# Designing a nanobody against a KTSC domain-containing protein

The target is a bacterial KTSC domain-containing protein, or possibly one domain of it.

Target sequence: MQPYGNRSGISGVVAYEIGEDFVRAQFDGGETYRYSKKGVGARHLAELKRLAKLGEGLSTYISQHPEVRHGYDRDDPPG

Starting nanobody, numbered sequentially along the chain: DVQLVESGGGLVQPGGSLRLSCAASESLYGIKVMAWYRQGPGEQRELVAVILRSGTPYYADSVKGRFTISRDNAKNMVYLLMSNLRPEDTAVYYCNRNNRGPWGQGTQVTVSS

Computed backbone of the complex, before any changes:
Amino acid sequence: MQPYGNRSGISGVVAYEIGEDFVRAQFDGGETYRYSKKGVGARHLAELKRLAKLGEGLSTYISQHPEVRHGYDRDDPPG
Amino acid sequence: DVQLVESGGGLVQPGGSLRLSCAASESLYGIKVMAWYRQGPGEQRELVAVILRSGTPYYADSVKGRFTISRDNAKNMVYLLMSNLRPEDTAVYYCNRNNRGPWGQGTQVTVSS
């Protein structure tokens, strides 16, 4: 995983991984969530990838889009 | 606010090694994420590595395999062991609580033949 830039200084996201059809985010409590094209759709996945690389707005985007917040993969293997 | 003091910088030849230290003014047990940053001449400050309270580290691609971040929560210390240094690693290095709160003075690392 790559370290998340946290440009705001207040995000709980600490690291991310970008795959072909997913984004994985790790939070500062240790939790990891995977957002796949199947779970959140292509449009949301593209924006999640963009925000992860940017280092700002990722957790805000997730919280503001319930279909993303609830669309994470439940069968994600430990990273 | 956590006060942070960086040290251990210096002048080193390409391929050399340095160990940077960061002393925190309070216990690191209460700090979920510590990080190292660097700022080269005329550049924006960039994230180099993070380390969680558990000791789990993550590295920027530019330093992965060459740098090792560690933390000693009991001693309130964060470290950056830098190996195989290159001229592009030349920068002022800062530790910080994941881009939060006050910044220290930093420590200069210069890699030059």
């Amino acid at each position: 995983m790559q370290p998340y830039g946290n440009r705001s200084g207040i995000s709980g996201v600490v690291a991310y991984e970008i795959g072909e059809d997913f984004v994985r985010a790790q939070f500062d409590g240790g939790e990891t969530y995977r957002y796949s094209k199947k779970g959140v759709g292509a449009r949301h996945l593209a924006e999640l990838k963009r925000l992860a690389k940017l280092g700002e707005g990722l957790s805000t985007y997730i919280s503001q889009h319930p279909e993303v917040r609830h669309g994470y993969d439940r069968d994600d293997p430990p990273g | 606010d956590v006060q942070l003091v960086e040290s251990g910088g210096g002048l080193v030849q390409p391929g050399g090694s340095l160990r940077l230290s960061c002393a925190a003014s309070e216990s690191l047990y209460g700090i979920k994420v510590m990080a190292w940053y660097r700022q080269g001449p005329g550049e924006q400050r960039e994230l180099v590595a993070v380390i969680l309270r558990s000791g789990t580290p993550y590295y920027a691609d530019s330093v992965k395999g060459r740098f090792t971040i560690s933390r000693d929560n009991a001693k309130n210390m964060v470290y950056l062991l830098m190996s195989n240094l290159r001229p592009e690693d030349t920068a002022v290095y800062y530790c910080n609580r994941n881009n939060r709160g006050p910044w220290g003075q930093g420590t200069q690392v210069t890699v030059s033949s």

All structures and binding effects described here are predicted by computation, and none has been measured in a laboratory.

## CDR2 and the target's V14

In CDR2 of the binder, L52 packs against the target's V14. Is L52H predicted to strengthen binding?

Result: No, predicted binding gets much weaker, and the parent sequence stays. The variant has no reliable pose from which to read new contacts. Leucine offers valine a matching nonpolar surface, and a flat, polar imidazole is probably a poor substitute.

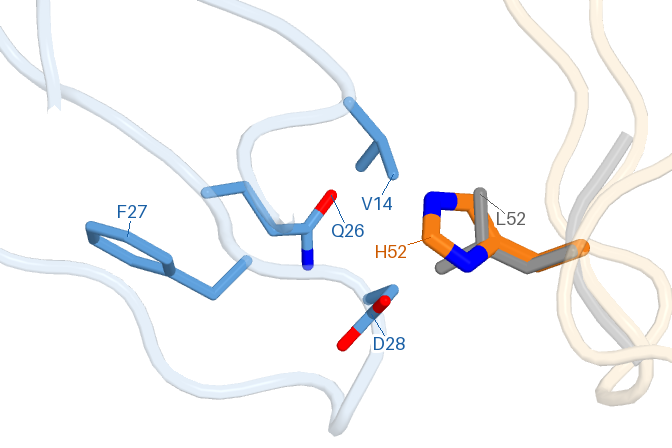
L52H laid onto the parent's pose near target V14, Q26, F27 and D28, with the old side chain gray, the new one orange and target residues blue. Only one of the repeated predictions is pictured each time, with dashes for its possible hydrogen bonds; the text counts only contacts that most of the models share.

Say we engineer L52R into the binder, replacing the same leucine against target V14. Gain, loss, or no real change in predicted binding?

Result: A large loss, with no dependable model of the complex. Although the target's acidic D28 lies nearby, a long, charged arginine seems unable to replace the hydrophobic contact with V14.

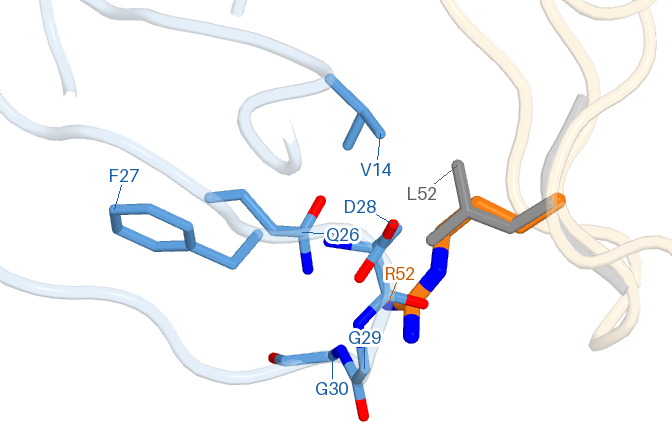
L52R laid onto the parent's pose, with target V14, Q26, F27, D28, G29 and G30.

## CDR3, CDR1 and the target's loops

The binder's N99, in CDR3, hydrogen-bonds to the backbone of target N6 and R7. Does N99A strengthen the binder's modelled hold on the target?

Result: No, the modelled hold is far weaker, and the binder's placement becomes uncertain. Alanine's methyl group cannot form hydrogen bonds, so the mutation probably removes an anchor on this loop.

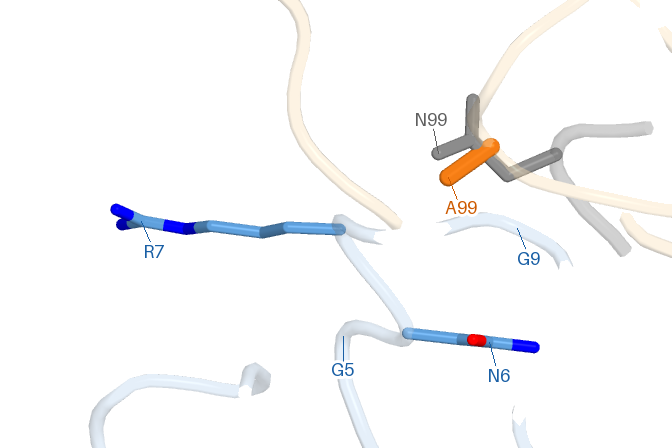
N99A with target G5, N6, R7 and G9.

In CDR1, the binder's K32 packs on target D28 and forms a salt bridge with it. Can the K32Q variant out-bind the parent sequence in the prediction?

Result: No, it falls far short and yields no trustworthy pose. Glutamine is polar but neutral and shorter than lysine, so the loss may reflect the missing charge, the reduced reach, or both.

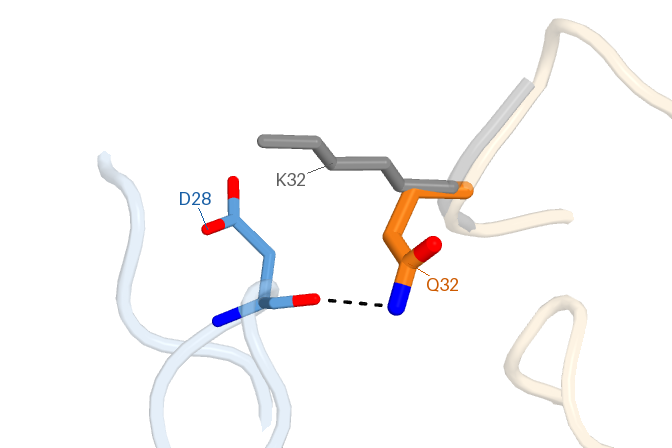
K32Q with target D28.

Does K32D, which puts an acid in place of the binder lysine paired with target D28, reduce predicted affinity?

Result: Yes, it reduces it sharply, and no convincing complex emerges. A short, negatively charged side chain would be expected to repel D28 while also giving up lysine's packing.

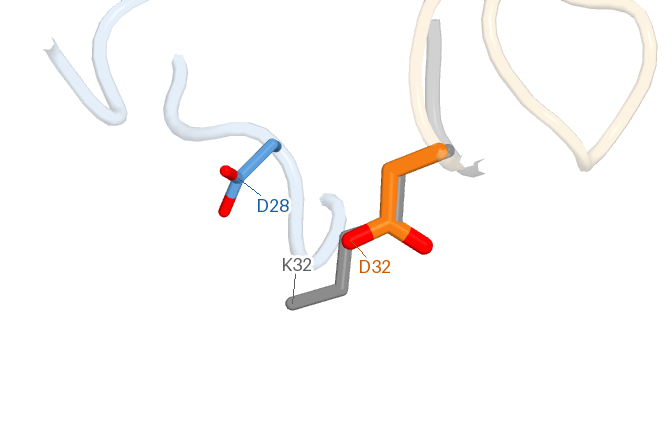
K32D with target D28.

The binder's R100, in CDR3, rests on target G9 and hydrogen-bonds to its backbone. Is R100F expected to strengthen binding?

Result: No, binding is expected to be much weaker, with the pose left unresolved. Glycine offers mostly backbone, which arginine can hydrogen-bond to and a phenyl ring cannot. That mismatch is a plausible cause.

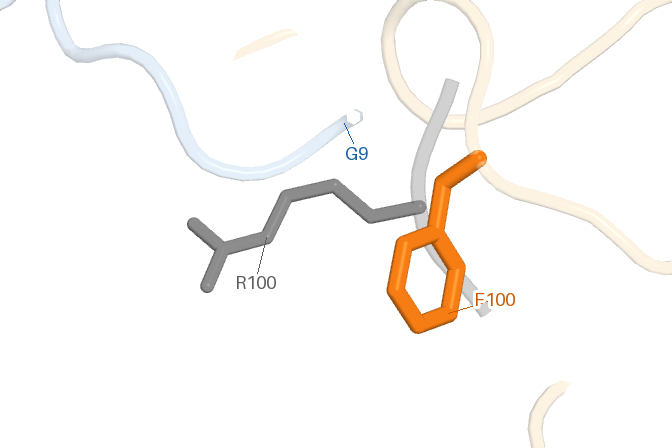
R100F with target G9.

Say we make K32L, swapping the binder lysine that packs and pairs with target D28 for a hydrophobic residue. Does the prediction show a gain, a loss, or no real change?

Result: A large loss, again without a credible pose. Neutral polar, acidic and hydrophobic replacements have all fared badly here, which suggests that lysine's combination of length and positive charge suits the surroundings of D28.

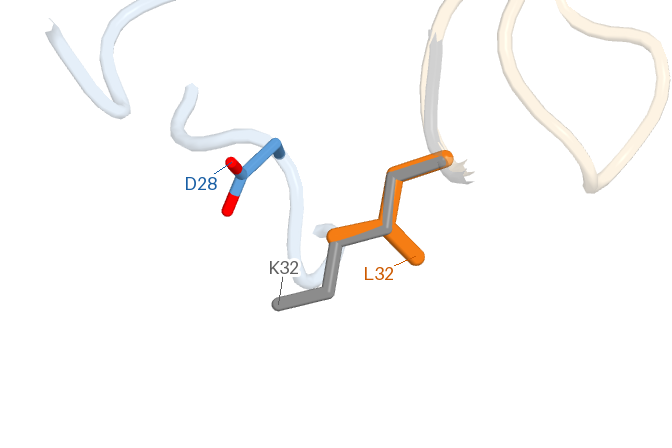
K32L laid onto the parent's pose, with target D28.

## CDR2 and CDR3 at V14 and the N6 loop

The parent sequence is still the starting design, with L52 against target V14. Does L52I strengthen the binder's predicted grip?

Result: No, predicted binding stays roughly where it was, and the mutation is not kept. I52 still packs on V14, probably because isoleucine matches leucine in size and nonpolar character. Elsewhere, binder D61 gains a backbone hydrogen bond to target Q2, while binder K32 loses its salt bridge to target D28. That bridge alone may therefore not explain the value of K32.

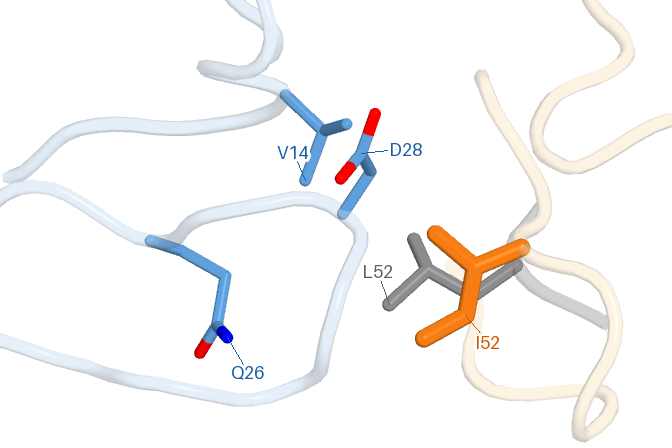
L52I with target V14, Q26 and D28.

N99S puts a small hydroxyl side chain where the binder's asparagine bonds to the backbone of target N6 and R7. Is this variant predicted to out-bind the parent sequence?

Result: No, it falls well behind, and its position on the target is unclear. Serine can form hydrogen bonds, but it is shorter than asparagine and probably cannot reach the same backbone groups. Polarity alone does not seem to be enough.

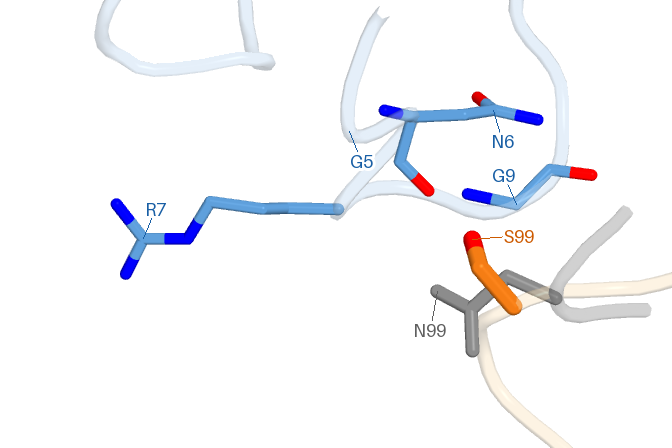
N99S laid onto the parent's pose, with target G5, N6, R7 and G9.

Does L52Y, which replaces the binder leucine on target V14 with an aromatic residue, reduce computed affinity?

Result: Yes, it reduces it greatly, and the model finds no reliable binding mode. Tyrosine has ample nonpolar surface, but its rigid ring and hydroxyl may not fit a site that accepts leucine and isoleucine.

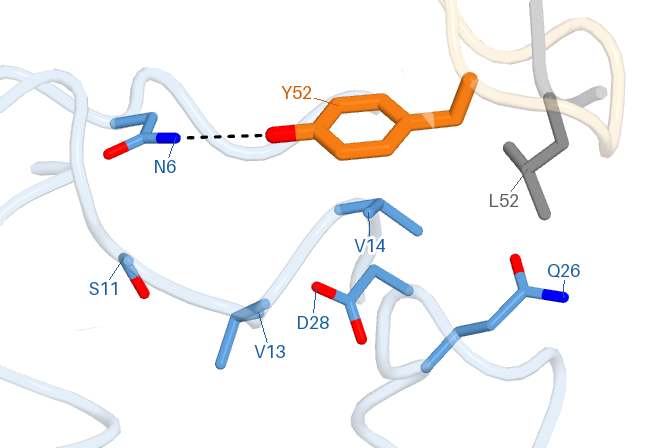
L52Y with target N6, S11, V13, V14, Q26 and D28.

In CDR3, binder N98 packs on target N6 and uses its own backbone to hydrogen-bond to that residue. Does N98P strengthen modelled binding?

Result: No, modelled binding gets far weaker, with no well-defined pose. Proline has no backbone NH and restricts the shape of the chain. Either property could disrupt the bond to N6 or shift the neighbouring binder residue N99.

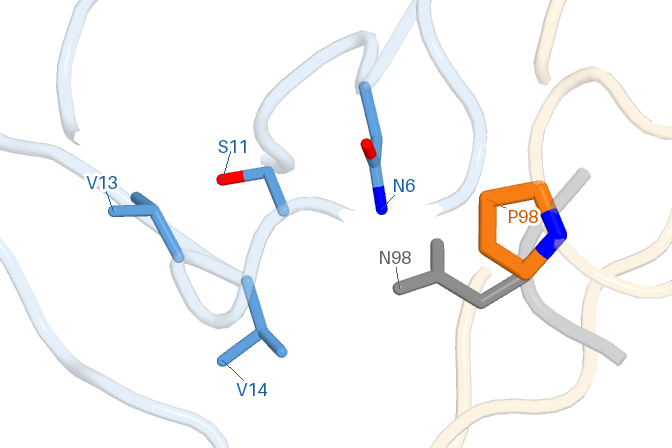
N98P with target N6, S11, V13 and V14.

Say we introduce N99D, keeping the shape of the binder asparagine that bonds to the backbone of target N6 and R7. Predicted gain, loss, or no real change?

Result: A large loss, and the complex cannot be modelled with confidence. Aspartate trades the amide's NH2 donor for a charged oxygen that only accepts hydrogen bonds. Together with the alanine and serine variants, this suggests that the target's backbone needs a donor held at asparagine's reach.

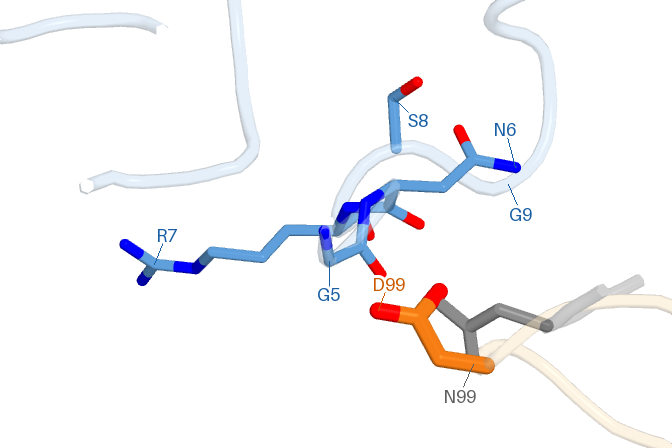
N99D laid onto the parent's pose, with target G5, N6, R7, S8 and G9.

## The target's N-terminus and adjoining strands

The binder's Y59, in CDR2, only grazes target Q2 and P3. Is Y59I predicted to tighten the binder's hold?

Result: Yes, it strengthens predicted binding, and Y59I joins the parent sequence. I59 itself only brushes target M1, Q2 and P3. Binder D61 gains packing and a backbone hydrogen bond with target Q2, while the salt bridge from binder K32 to target D28 disappears. The benefit may be indirect, with this stretch of the binder settling closer to Q2. L52I brought a similar exchange of bonds without a gain, however, so the contacts explain this only partly.

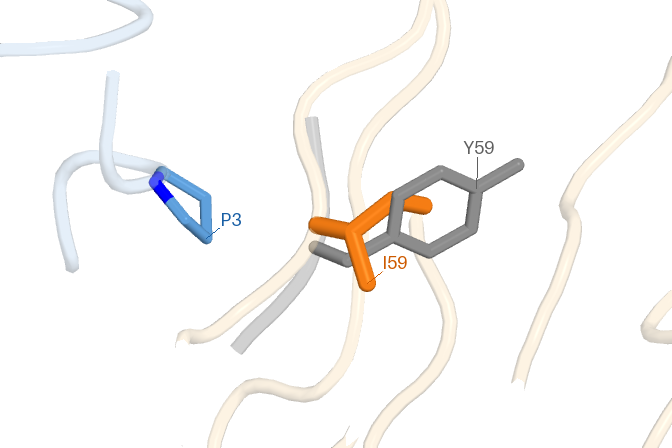
Y59I with target P3.

In the parent sequence, now carrying Y59I, CDR1 residue V33 lightly touches target V14 and D28. Can the V33F variant out-bind that parent in the model?

Result: No, it falls far short and has no dependable pose. A light contact need not mean there is spare room, and the much larger phenyl ring probably crowds the interface.

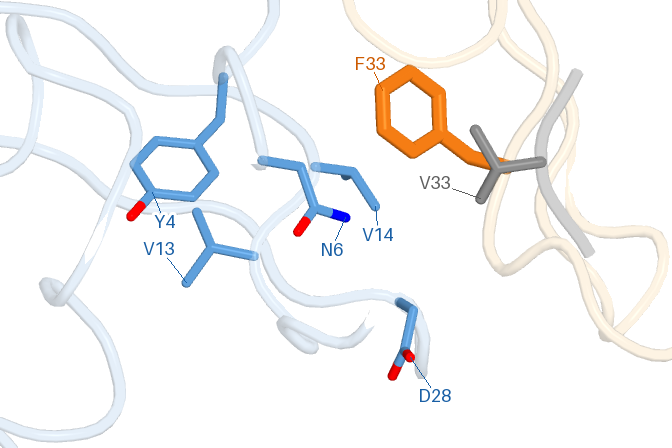
V33F with target Y4, N6, V13, V14 and D28.

The binder's Y58, in CDR2, packs on target M1, P3, A15 and Q26, and hydrogen-bonds to Q26. Does Y58N reduce predicted affinity?

Result: No, it raises it, and the parent sequence becomes Y58N/Y59I. N58 keeps the packing on A15 and a hydrogen bond to Q26 but gives up the ring's other packing. Meanwhile, binder L52 gains contact with target D28, and binder K64 hydrogen-bonds to the backbone of target M1. The smaller amide may let nearby parts of the binder seat better while still satisfying Q26.

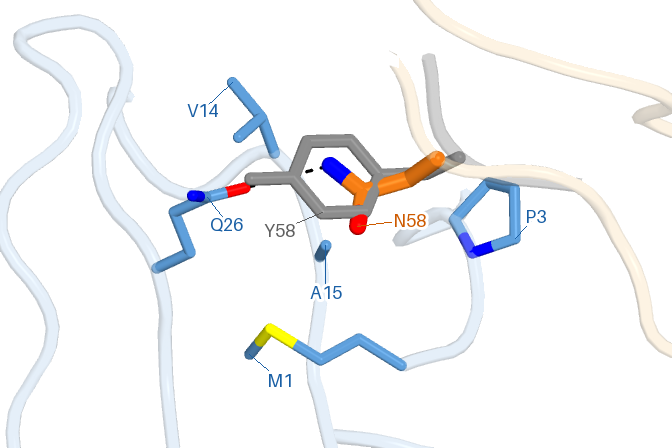
Y58N with target M1, P3, V14, A15 and Q26.

The binder's I59 sits at the fringe of target M1, Q2 and P3. Does I59N strengthen computed binding?

Result: No, computed binding stays about the same, so I59 remains. N59 skims the same residues just as lightly. Since a polar and a nonpolar side chain perform alike, the earlier gain may owe more to removing tyrosine than to adding isoleucine.

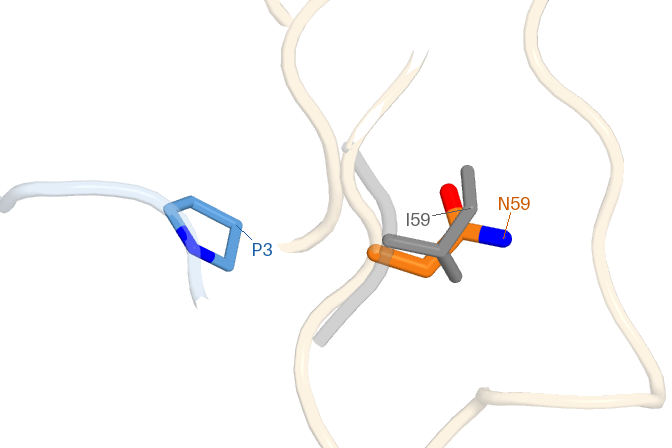
I59N with target P3.

## Around the target's N6 and V14

Say we engineer N98H into the Y58N/Y59I parent, where binder N98 packs on target N6 and makes a backbone hydrogen bond to it. Gain, loss, or no real change in expected binding?

Result: A gain, and N98H is carried forward. H98 preserves the contacts with N6, adds a hydrogen bond to the backbone of target Y4, and packs on target V14. The bond from binder K64 to target M1 is lost. Unlike proline, histidine leaves the backbone free to bond, and its ring probably helps by linking the target's loop to the neighbouring strand.

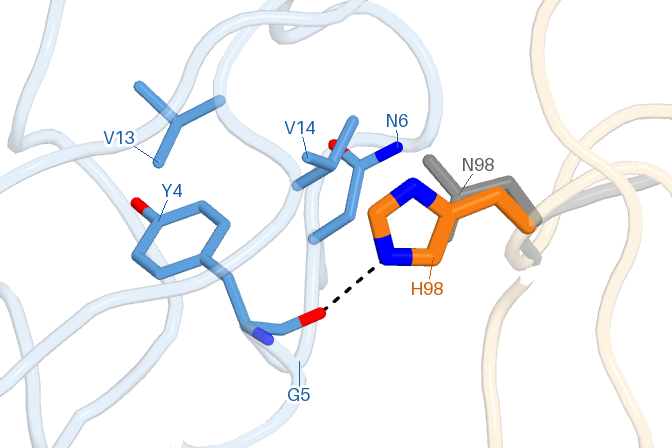
N98H with target Y4, G5, N6, V13 and V14.

In the Y58N/Y59I/N98H parent, binder L52 packs on target V14 and D28. Does L52Q strengthen the binder's modelled hold on the target?

Result: No, modelled binding gets much weaker, and leucine stays. Q52 still touches V14 and forms a hydrogen bond to target Q26, but no longer packs on D28. Binder V33 also loses its packing on D28, while binder V50 gains contact with V14. The new bond apparently cannot repay the lost packing and the cost of placing a polar amide against valine.

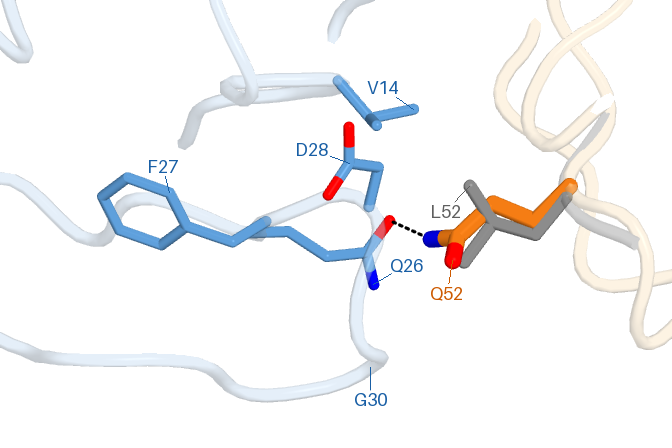
L52Q with target V14, Q26, F27, D28 and G30.

## What the target wants from a binder

The best design is Y58N/Y59I/N98H, which has a confidently modelled interface and is predicted to bind far better than the starting nanobody.

Final sequence: DVQLVESGGGLVQPGGSLRLSCAASESLYGIKVMAWYRQGPGEQRELVAVILRSGTPNIADSVKGRFTISRDNAKNMVYLLMSNLRPEDTAVYYCNRHNRGPWGQGTQVTVSS

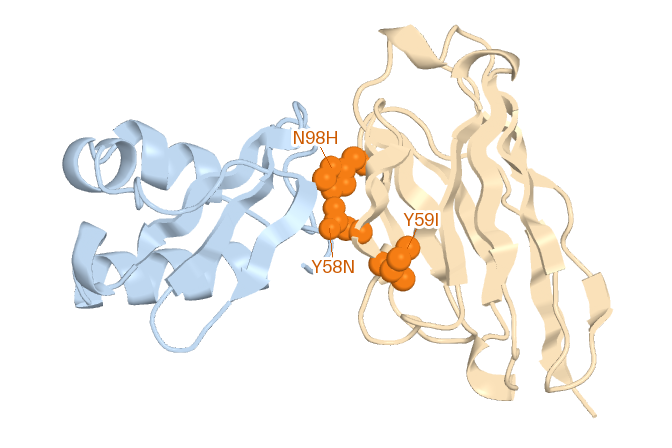
The whole final complex, with the target pale blue, the binder pale orange and the side chains that differ from the start as orange spheres.

Along the target's Y4–R7 loop, the predictions favor well-placed hydrogen bonds from CDR3 to the backbone. Histidine at binder position 98 bonds to Y4 and N6 and reaches V14, while asparagine at 99 bonds to N6 and R7. Proline at 98 and alanine, serine or aspartate at 99 are disfavored. Arginine is preferred to phenylalanine at 100, although its contact with target G9 does not feature in the final interface.

Around target V14 and D28, the predictions favor an aliphatic side chain at binder position 52, either leucine or isoleucine, and disfavor polar, charged or aromatic ones. Position 33 does better with a small valine than with phenylalanine. Position 32 prefers lysine to glutamine, aspartate or leucine, even though the final model shows it packing on D28 without a salt bridge.

Near the target's N-terminus, smaller side chains are favored over the starting tyrosines. Asparagine at binder position 58 bonds to target Q26 and, in the final model, packs on P3 and A15. Position 59 accepts isoleucine or asparagine. Binder L47, V50 and A60 also pack on target P3, and binder D61 bonds to target Q2, but these positions were not varied, so their preferences remain untested.